Client: The target is a putative alpha-ribazole-5'-phosphate phosphatase from Shewanella. Its sequence is: MPSRDIIFWRHGQCEDGAVLRGRSDALPSESALSAIANKARDMAVPARIISSPLQRCARLAQALRTEIQAAHPEANPPDILIEPQLTEMDFGVWDGQPIAQLWQTAPMEAWWQDPWAITPEGGEPMLAFEARVADALQGLLAQAPLNDASPLWVVTHGGVIRSLMAAILGAERAAGFYRALELDYGARVHTRWYWTDSGWQGRLLWGG

The starting minibinder is: SRELKRVIRRLIRLPNISDEERREARRIYRAVKRDGELSRANKRELVRIAAAYSERIFFELLLAMYGFSPNTF

Computed backbone of the complex, before any changes:
């Protein structure tokens, strides 16, 4: 039975400090790009790299491809495809503001306790965010690699990866799951997807 | 919580904190020792004080009280 592997990469640290980053196009730290991209040198060539359009992701996707090309000079380098549906949550008027300021001026406590109950002005409801991330995943799986040894790499954001992990684990609308899940910058999450009578079913591959 | 009390003590010991805000943080610390938990009003007051004086302590309080990490986004 064929399966499709997707490795999700969270972007690295950015230069703008402790701000709430959604659609703000923050630049990645060059040292973070180098440190994360060096990890690709010990990995097999992916079938494809898919990236959020935001620079913190797109720049990492390019750095990853450069390291793969250097480590595998005889292989064709993977294409990089931009998928706008993998952009971080749109925080509307909260976007780009220092988190310490937002905790004084916006209902951050209430939002953090139940993000489905509060949408920032001009921002994206949590349900709409989850739906577009799920749609993007279905599109990626429909274009899955021709062989099982070549995973897709997806370069995206912490909110996107948490949403996908919640869906795999059946923890939907569980704010406690989102709060408990710590994804460091540059984290990789390996998933495997099986086609079943009820559609694609995902598993987290935990371990080494 | 032991971690929460430790972070409040660090806030109290800041050299640049005003006398009034230090007294308020001590009052809250004693309430945590007595009750084992923080009221919503006391959580907001600690966050306000820490935000004015120390970004590091501010995020340590958010983590201890709400499970919020700056790495989340």
């Amino acid at each position: 039975m064929p399966s499709r592997d997707i490795i999700f990469w969270r972007h690295g640290q950015c230069e703008d400090g402790a701000v709430l980053r959604g659609r703000s196009d923050a630049l990645p730290s060059e040292s973070a790009l180098s440190a994360i991209a060096n990890k690709a040198r010990d990995m097999a060539v992916p079938a494809r790299i898919i990236s959020s359009p935001l620079q913190r992701c797109a720049r990492l996707a390019q750095a990853l491809r450069t390291e793969i090309q250097a480590a595998h000079p005889e292989a064709n380098p993977p294409d990089i495809l931009i998928e706008p549906q993998l952009t971080e949550m749109d925080f509307g008027v909260w976007d780009g503001q220092p988190i310490a300021q937002l905790w004084q001026t916006a209902p951050m406590e209430a939002w953090w306790q139940d993000p489905w109950a509060i949408t920032p002005e001009g921002g994206e409801p949590m349900l709409a965010f989850e739906a577009r991330v799920a749609d993007a995943l279905q599109g990626l799986l429909a274009q899955a690699p021709l062989n099982d040894a070549s995973p897709l790499w997806v370069v995206t954001h912490g909110g996107v990866i948490r949403s996908l992990m919640a869906a795999i684990l059946g923890a939907e609308r569980a704010a406690g799951f989102y709060r408990a899940l710590e994804l460091d910058y540059g984290a990789r999450v390996h998933t495997r997807w099986y086609w079943t009578d009820s559609g694609w079913q995902g598993r987290l591959l935990w371990g080494g | 919580s032991r971690e929460l009390k430790r972070v409040i003590r660090r806030l109290i010991r800041l050299p640049n904190i005003s006398d009034e805000e230090r007294r308020e943080a001590r009052r809250i610390y004693r309430a945590v020792k007595r009750d084992g938990e923080l009221s919503r009003a006391n959580k907001r007051e600690l966050v306000r004080i820490a935000a004015a004086y120390s970004e590091r302590i501010f995020f340590e309080l958010l983590l201890a009280m709400y499970g919020f990490s700056p790495n989340t986004f």

Where does it sit?

Consultant: On a hydrophobic patch formed by target Ile99, Trp103 and Trp112. The binder's fourth helix covers it, and the tail that follows reaches target Phe91 and Trp111. Every structure here is computed, and every outcome is inferred from those models rather than measured.

Client: What does the first trial, F68Y/F73W, do?

Consultant: Predicted affinity increases, making this the template, the best design so far. Binder Tyr68 keeps the same neighbours. Trp73 leaves target Leu20, keeps Phe91 and Trp111, and adds Glu88, Trp112, Gly159 and Tyr178. Its larger ring probably fills the pocket better, though neither mutation is isolated.

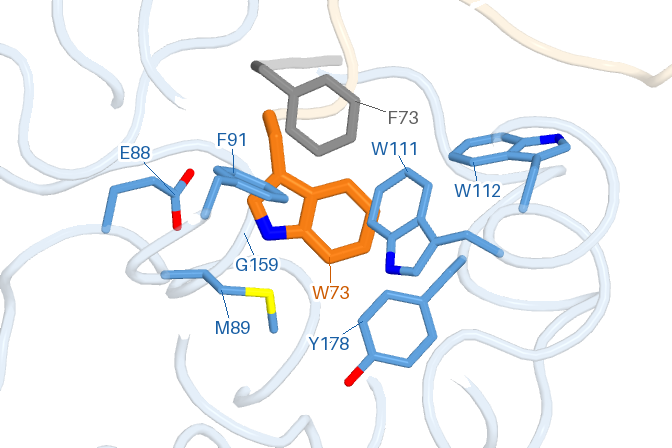
F73W, old side chain gray and new orange, with target residues including Glu88, Phe91 and Trp111 in blue. In every panel, a dashed line is a polar contact in that particular model; the text goes by what most predictions agree on, which may be fewer bonds.

Client: And V47I/Y66F/S69K?

Consultant: Predicted affinity is lower, so the template stays. Binder Ile47 rests against target Trp103, and Lys69 replaces a hydrogen bond to target Glu182 with a salt bridge. Binder residue 66 loses its backbone hydrogen bond to target Trp112, which may outweigh those gains.

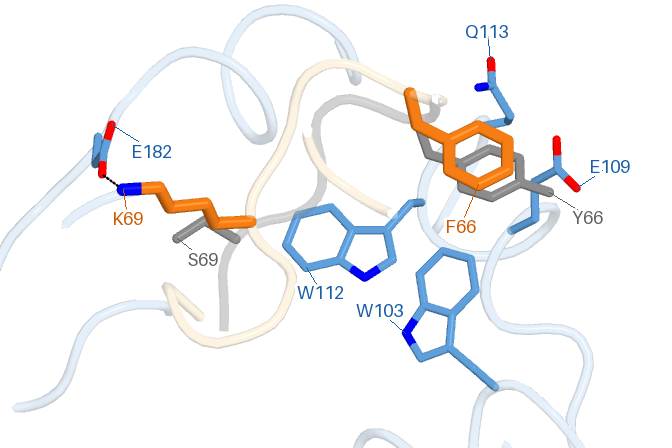
Y66F/S69K with target Trp103, Glu109, Trp112 and Glu182.

Client: How about R44Q/Y66F/T72S?

Consultant: Predicted affinity is higher, and all three mutations join the template. Here binder Phe66 retains that backbone bond. Ser72 gives up packing against target Arg162 but keeps its backbone bond there, while binder Gln44 lies off the interface. Elsewhere, binder Lys43 forms a salt bridge with target Glu109, and Trp73 hydrogen-bonds to target Glu88, suggesting a better seated binder.

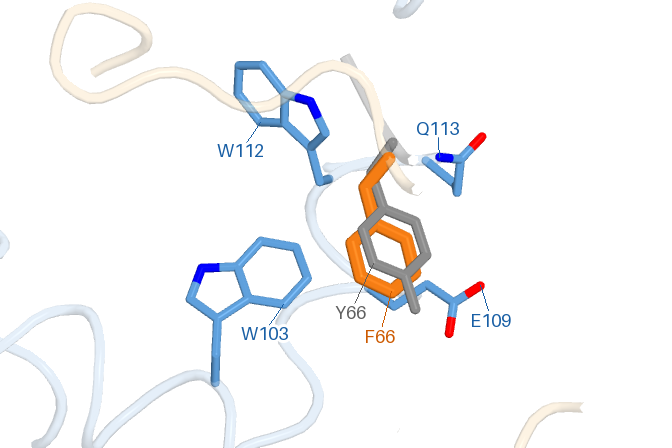
Y66F with target Trp103, Glu109 and Trp112.

Client: What happens with F58W/F59Y?

Consultant: Predicted affinity decreases sharply, and the binder cannot be placed reliably. In the template, these fourth-helix phenylalanines together cover target Ala18, Ile99, Ala100 and Trp103. Bulkier, more polar rings may fit that surface poorly.

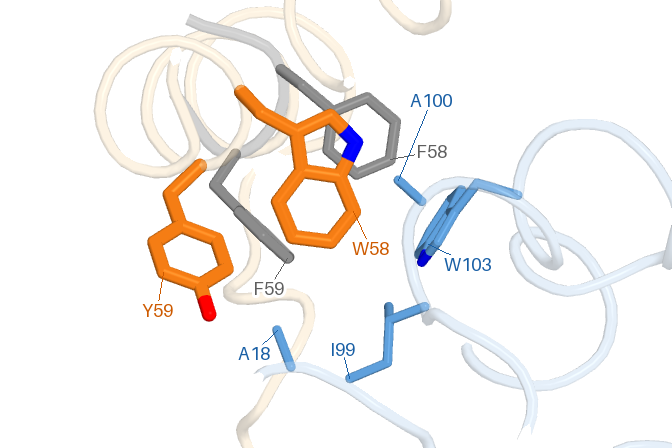
F58W/F59Y with target Ala18, Ile99, Ala100 and Trp103.

Client: And F58A/F59N/W73A?

Consultant: Predicted affinity is far lower, with no dependable binding arrangement. Three aromatic side chains disappear at once, probably stripping hydrophobic contact from both the helix patch and the tail pocket.

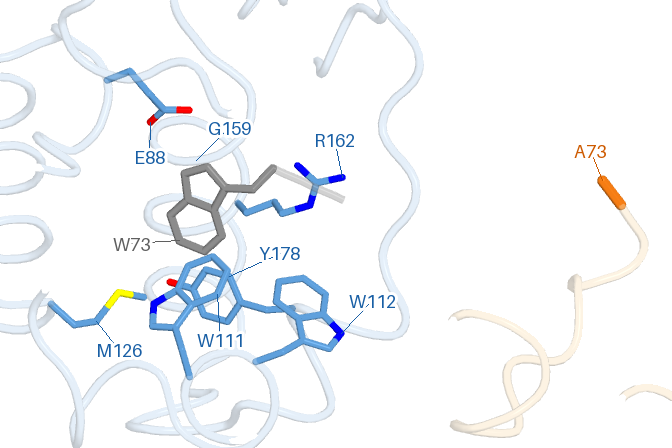
W73A laid onto the template's pose, with target Glu88, Trp111 and Tyr178.

Client: What about V47H/R48L/W73Q?

Consultant: This brings a large decrease in predicted affinity and an uncertain pose. In the template's third helix, Val47 touches target Trp103 and Arg48 grazes target Gln104. Glutamine probably cannot replace binder Trp73's broad ring, though the other mutations may contribute.

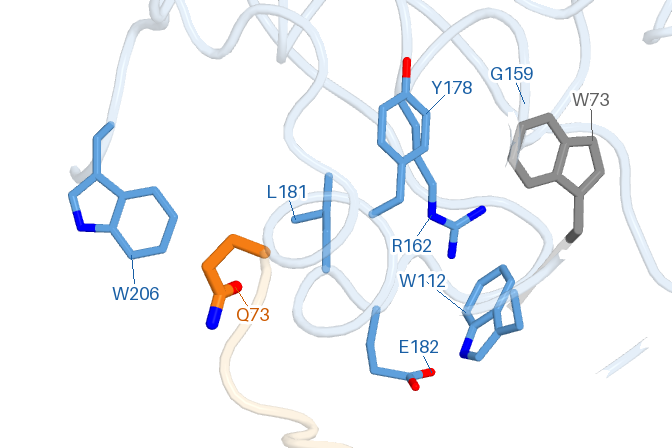
W73Q laid onto the template's pose, with target Trp112, Gly159 and Tyr178.

Client: How does K43R/L62T/Y68I fare?

Consultant: Predicted affinity decreases. Binder Arg43 loses the salt bridge, Thr62 still meets target Trp103, and Ile68 trades target Ile99 for Arg179. Binder Pro70 gains packing, but Val47, Phe59 and Phe66 each lose an interaction. The smaller side chains at 62 and 68 may let the interface shift.

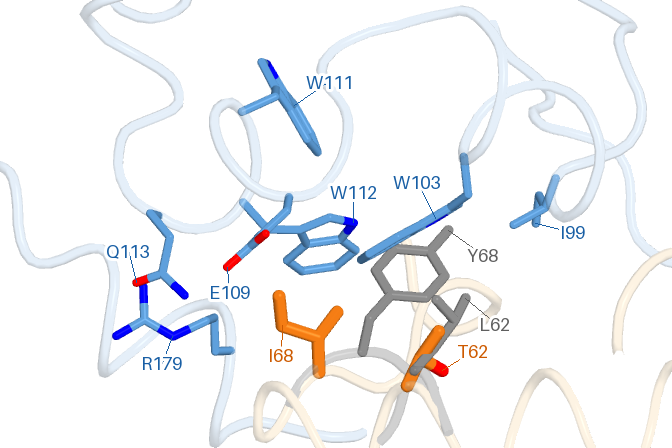
L62T/Y68I with target Ile99, Trp103, Trp112 and Arg179.

Client: And Y68F/S72A/W73F?

Consultant: Predicted affinity is lower than the template's. Binder positions 68 and 72 keep their contacts. Phe73 gains backbone bonds to target Arg10 and Tyr185, but loses the Glu88 hydrogen bond and much of the pocket, including Met89, Met126 and Tyr178. That seems the likeliest cost, although binder Asn71 also loses a backbone bond to target Arg162.

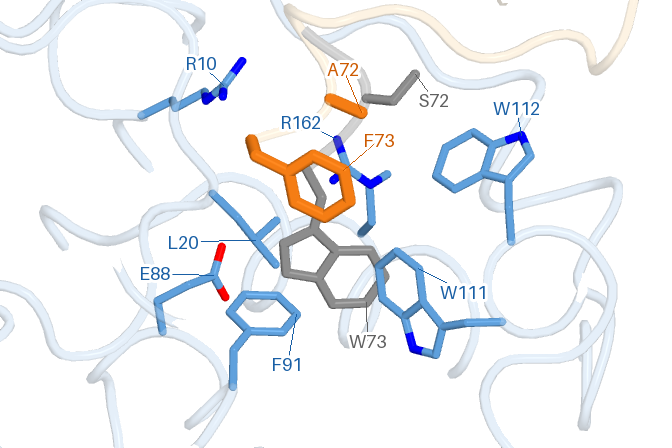
S72A/W73F with target Arg10, Glu88, Phe91 and Arg162.

Client: What does L63E/S69K/P70E give?

Consultant: Higher predicted affinity, and a new template. Where binder Pro70 only brushes target Tyr185, Glu70 hydrogen-bonds to it and lies against both it and Ala18. Binder Lys69 forms a salt bridge with target Glu182, while Glu63 brings a like charge near that same residue. The tail's new polar contacts may outweigh this repulsion.

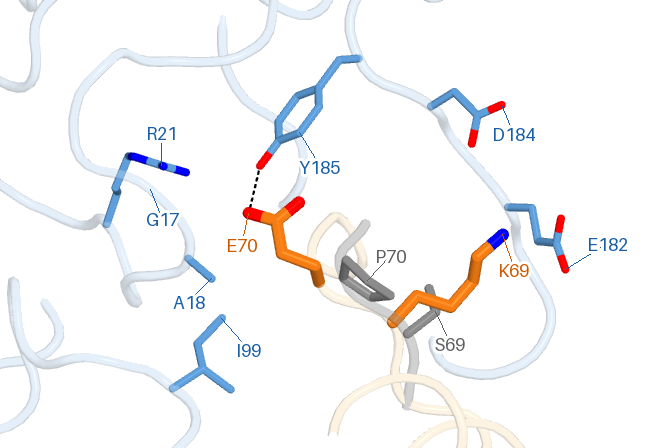
S69K/P70E with target Ala18, Glu182 and Tyr185.

Client: What about R56E/E63Y/S72T?

Consultant: Predicted affinity decreases greatly, leaving no trustworthy pose. In the template, Arg56 makes no lasting contact, Glu63 sits near target Glu182, and Ser72 meets target Trp112 and Arg162. Earlier designs accommodate Thr72, so the contacts do not explain this.

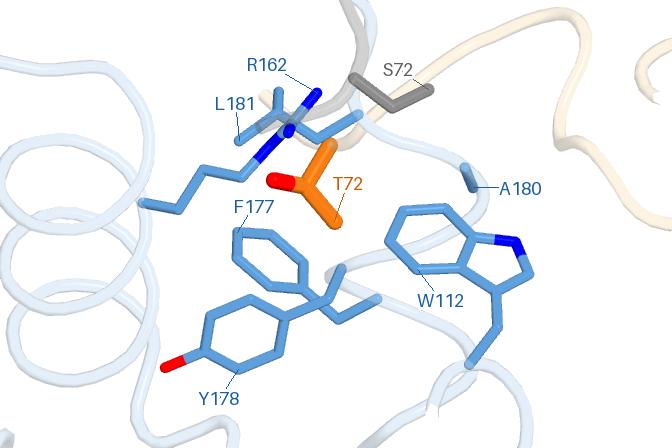
S72T laid onto the template's pose, with target Trp112 and Arg162.

Client: And K43R/R56K?

Consultant: Predicted affinity is much lower, and the binder's placement is unresolved, although both mutations preserve charge. Binder Arg43 may pair poorly with target Glu109, as in its earlier trial, but that hardly accounts for so large a drop.

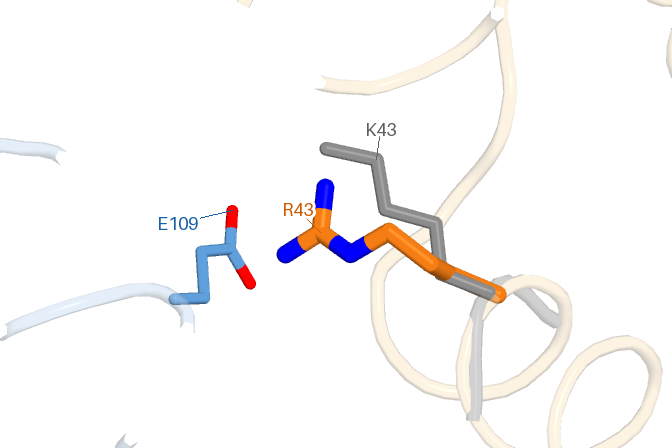
K43R laid onto the template's pose, with target Glu109.

Client: How about R40A/V47I/Y68F?

Consultant: Predicted affinity is about unchanged, and the template stays. Binder position 40 remains off the interface, Ile47 still touches target Trp103, and Phe68 keeps target Ile99, Trp103 and Trp112. The ring at 68 apparently matters more than its hydroxyl.

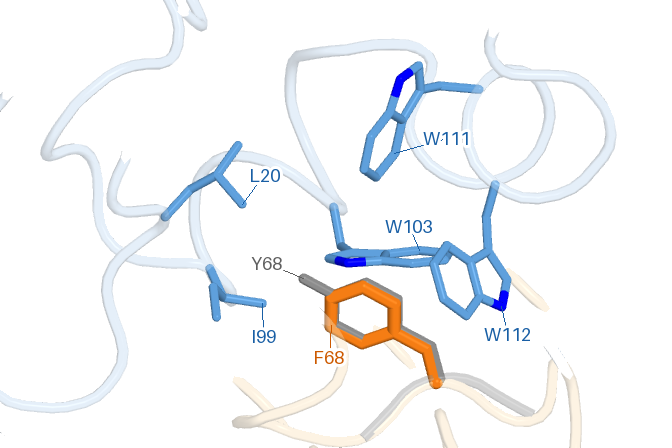
Y68F with target Ile99, Trp103 and Trp112.

Client: What follows from L62I/K69L/E70R?

Consultant: Far lower predicted affinity, without a reliable pose. Leucine cannot form binder Lys69's salt bridge with target Glu182, and arginine reverses the charge facing target Tyr185. Binder Ile62 also changes the shape facing target Trp103. Any of these could contribute.

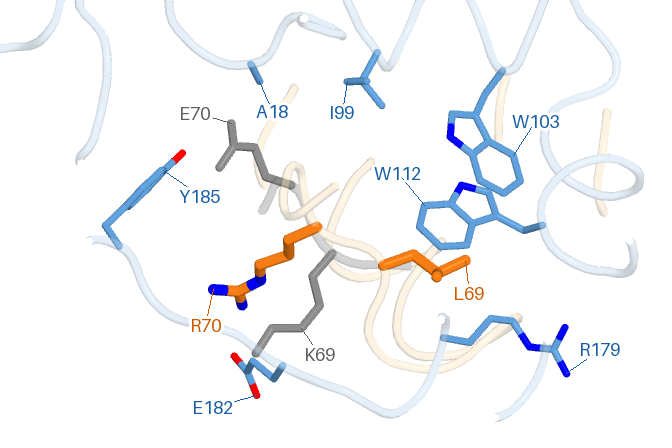
K69L/E70R with target Ala18, Glu182 and Tyr185.

Client: And K43Y/F59W/E70I?

Consultant: Predicted affinity decreases steeply, and no convincing complex emerges. The binder loses the side chains that pair with target Glu109 and Tyr185, and its Trp59 may crowd target Ala18 and Ile99.

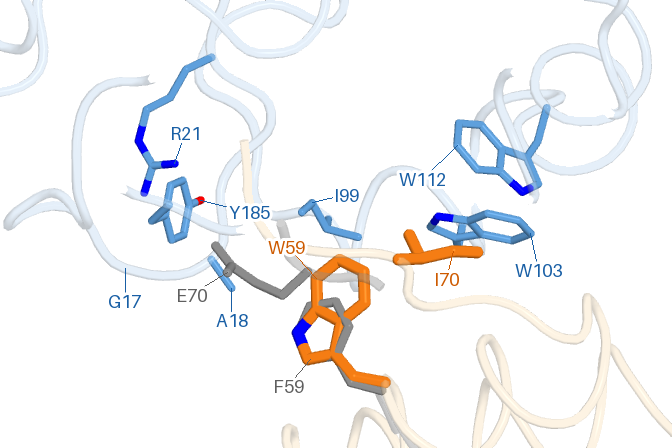
F59W/E70I laid onto the template's pose, with target Ala18, Ile99 and Tyr185.

Client: What does N16Q/V32A do?

Consultant: Predicted affinity holds roughly steady, and the template is kept. Neither binder position, in a loop and the second helix respectively, engages the target. Binder Lys43's salt bridge disappears, suggesting that it is dispensable.

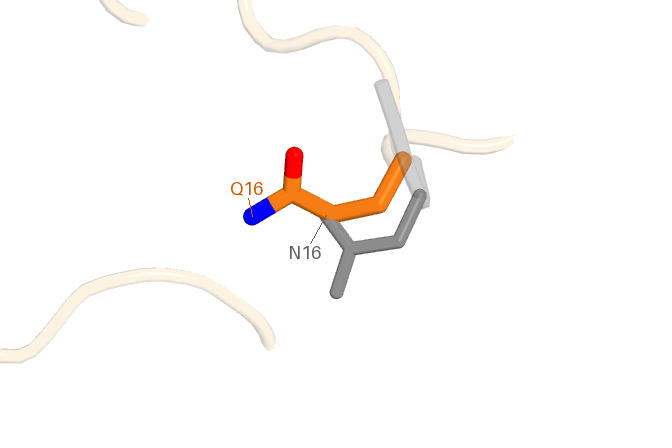
N16Q, with no target residue close enough to draw.

Client: How does F58A/F66Y/W73Y fare?

Consultant: Predicted affinity is far lower. Binder Ala58 loses target Ile99 and Trp103 and only grazes Ala100. Binder Tyr73 loses the hydrogen bond to target Glu88 and contact with Met89, Trp112, Met126 and Tyr178. Binder Tyr66 keeps its contacts, so the losses at 58 and 73 probably dominate.

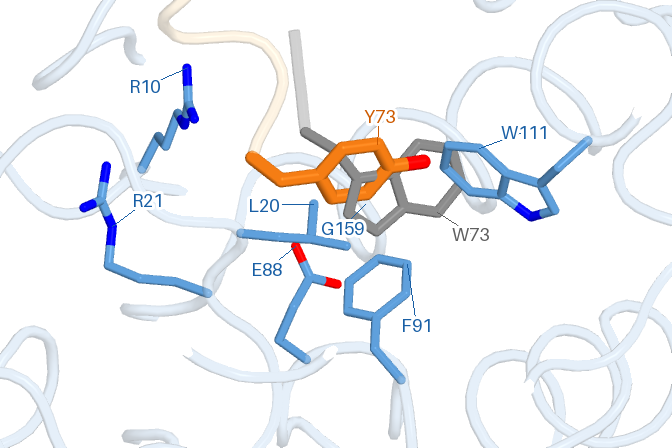
W73Y with target Leu20, Glu88, Phe91 and Trp111.

Client: And K5E/F66Y/W73F?

Consultant: Predicted affinity decreases. Binder Glu5 is off the interface and Tyr66 keeps its contacts, but Phe73 retains only target Phe91 and Trp111. Binder Lys43, Val47 and Glu70 also lose interactions. An underfilled pocket is again a plausible cause.

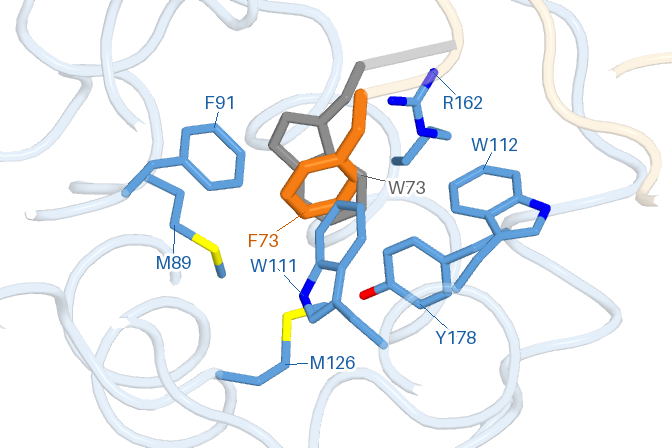
W73F with target Met89, Phe91, Trp111 and Tyr178.

Client: Which design is best overall?

Consultant: The template carrying R44Q/L63E/Y66F/F68Y/S69K/P70E/T72S/F73W. Its predicted affinity is far higher than the starting design's, and its interface is confidently modelled. Its sequence is: SRELKRVIRRLIRLPNISDEERREARRIYRAVKRDGELSRANKQELVRIAAAYSERIFFELLEAMFGYKENSW

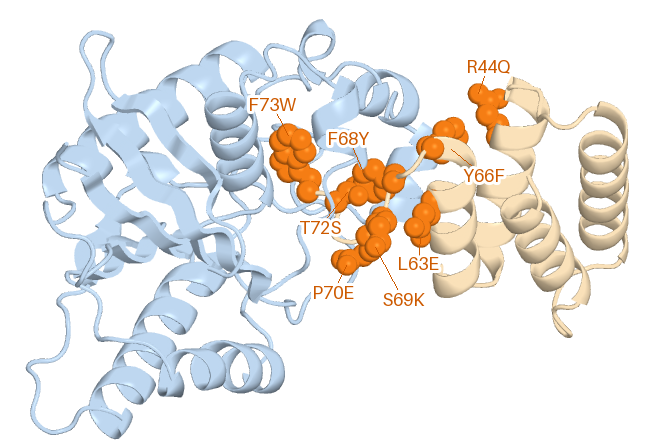
The whole final complex, target pale blue and binder pale orange, with side chains that differ from the start as orange spheres.

Client: So what does this target want from a binder?

Consultant: The predictions favor tryptophan at binder position 73, filling the pocket and hydrogen-bonding to target Glu88. They favor a hydrophobic binder face of Val47, Phe58, Phe59, Leu62, Phe66 and Tyr68 over target Ile99, Trp103 and Trp112, with isoleucine tolerated at 47 and phenylalanine at 68. In the tail, they favor Lys69 facing target Glu182, Glu70 facing target Tyr185, and a small Ser72 with a backbone bond to target Arg162.

They argue against shrinking binder Trp73, replacing Phe58, Phe59 or Leu62, removing the ring at 68, or giving up the charges of Lys69 and Glu70. Lys43 is also best kept, for unclear reasons. Because the mutations come in groups, each single-position preference remains an inference.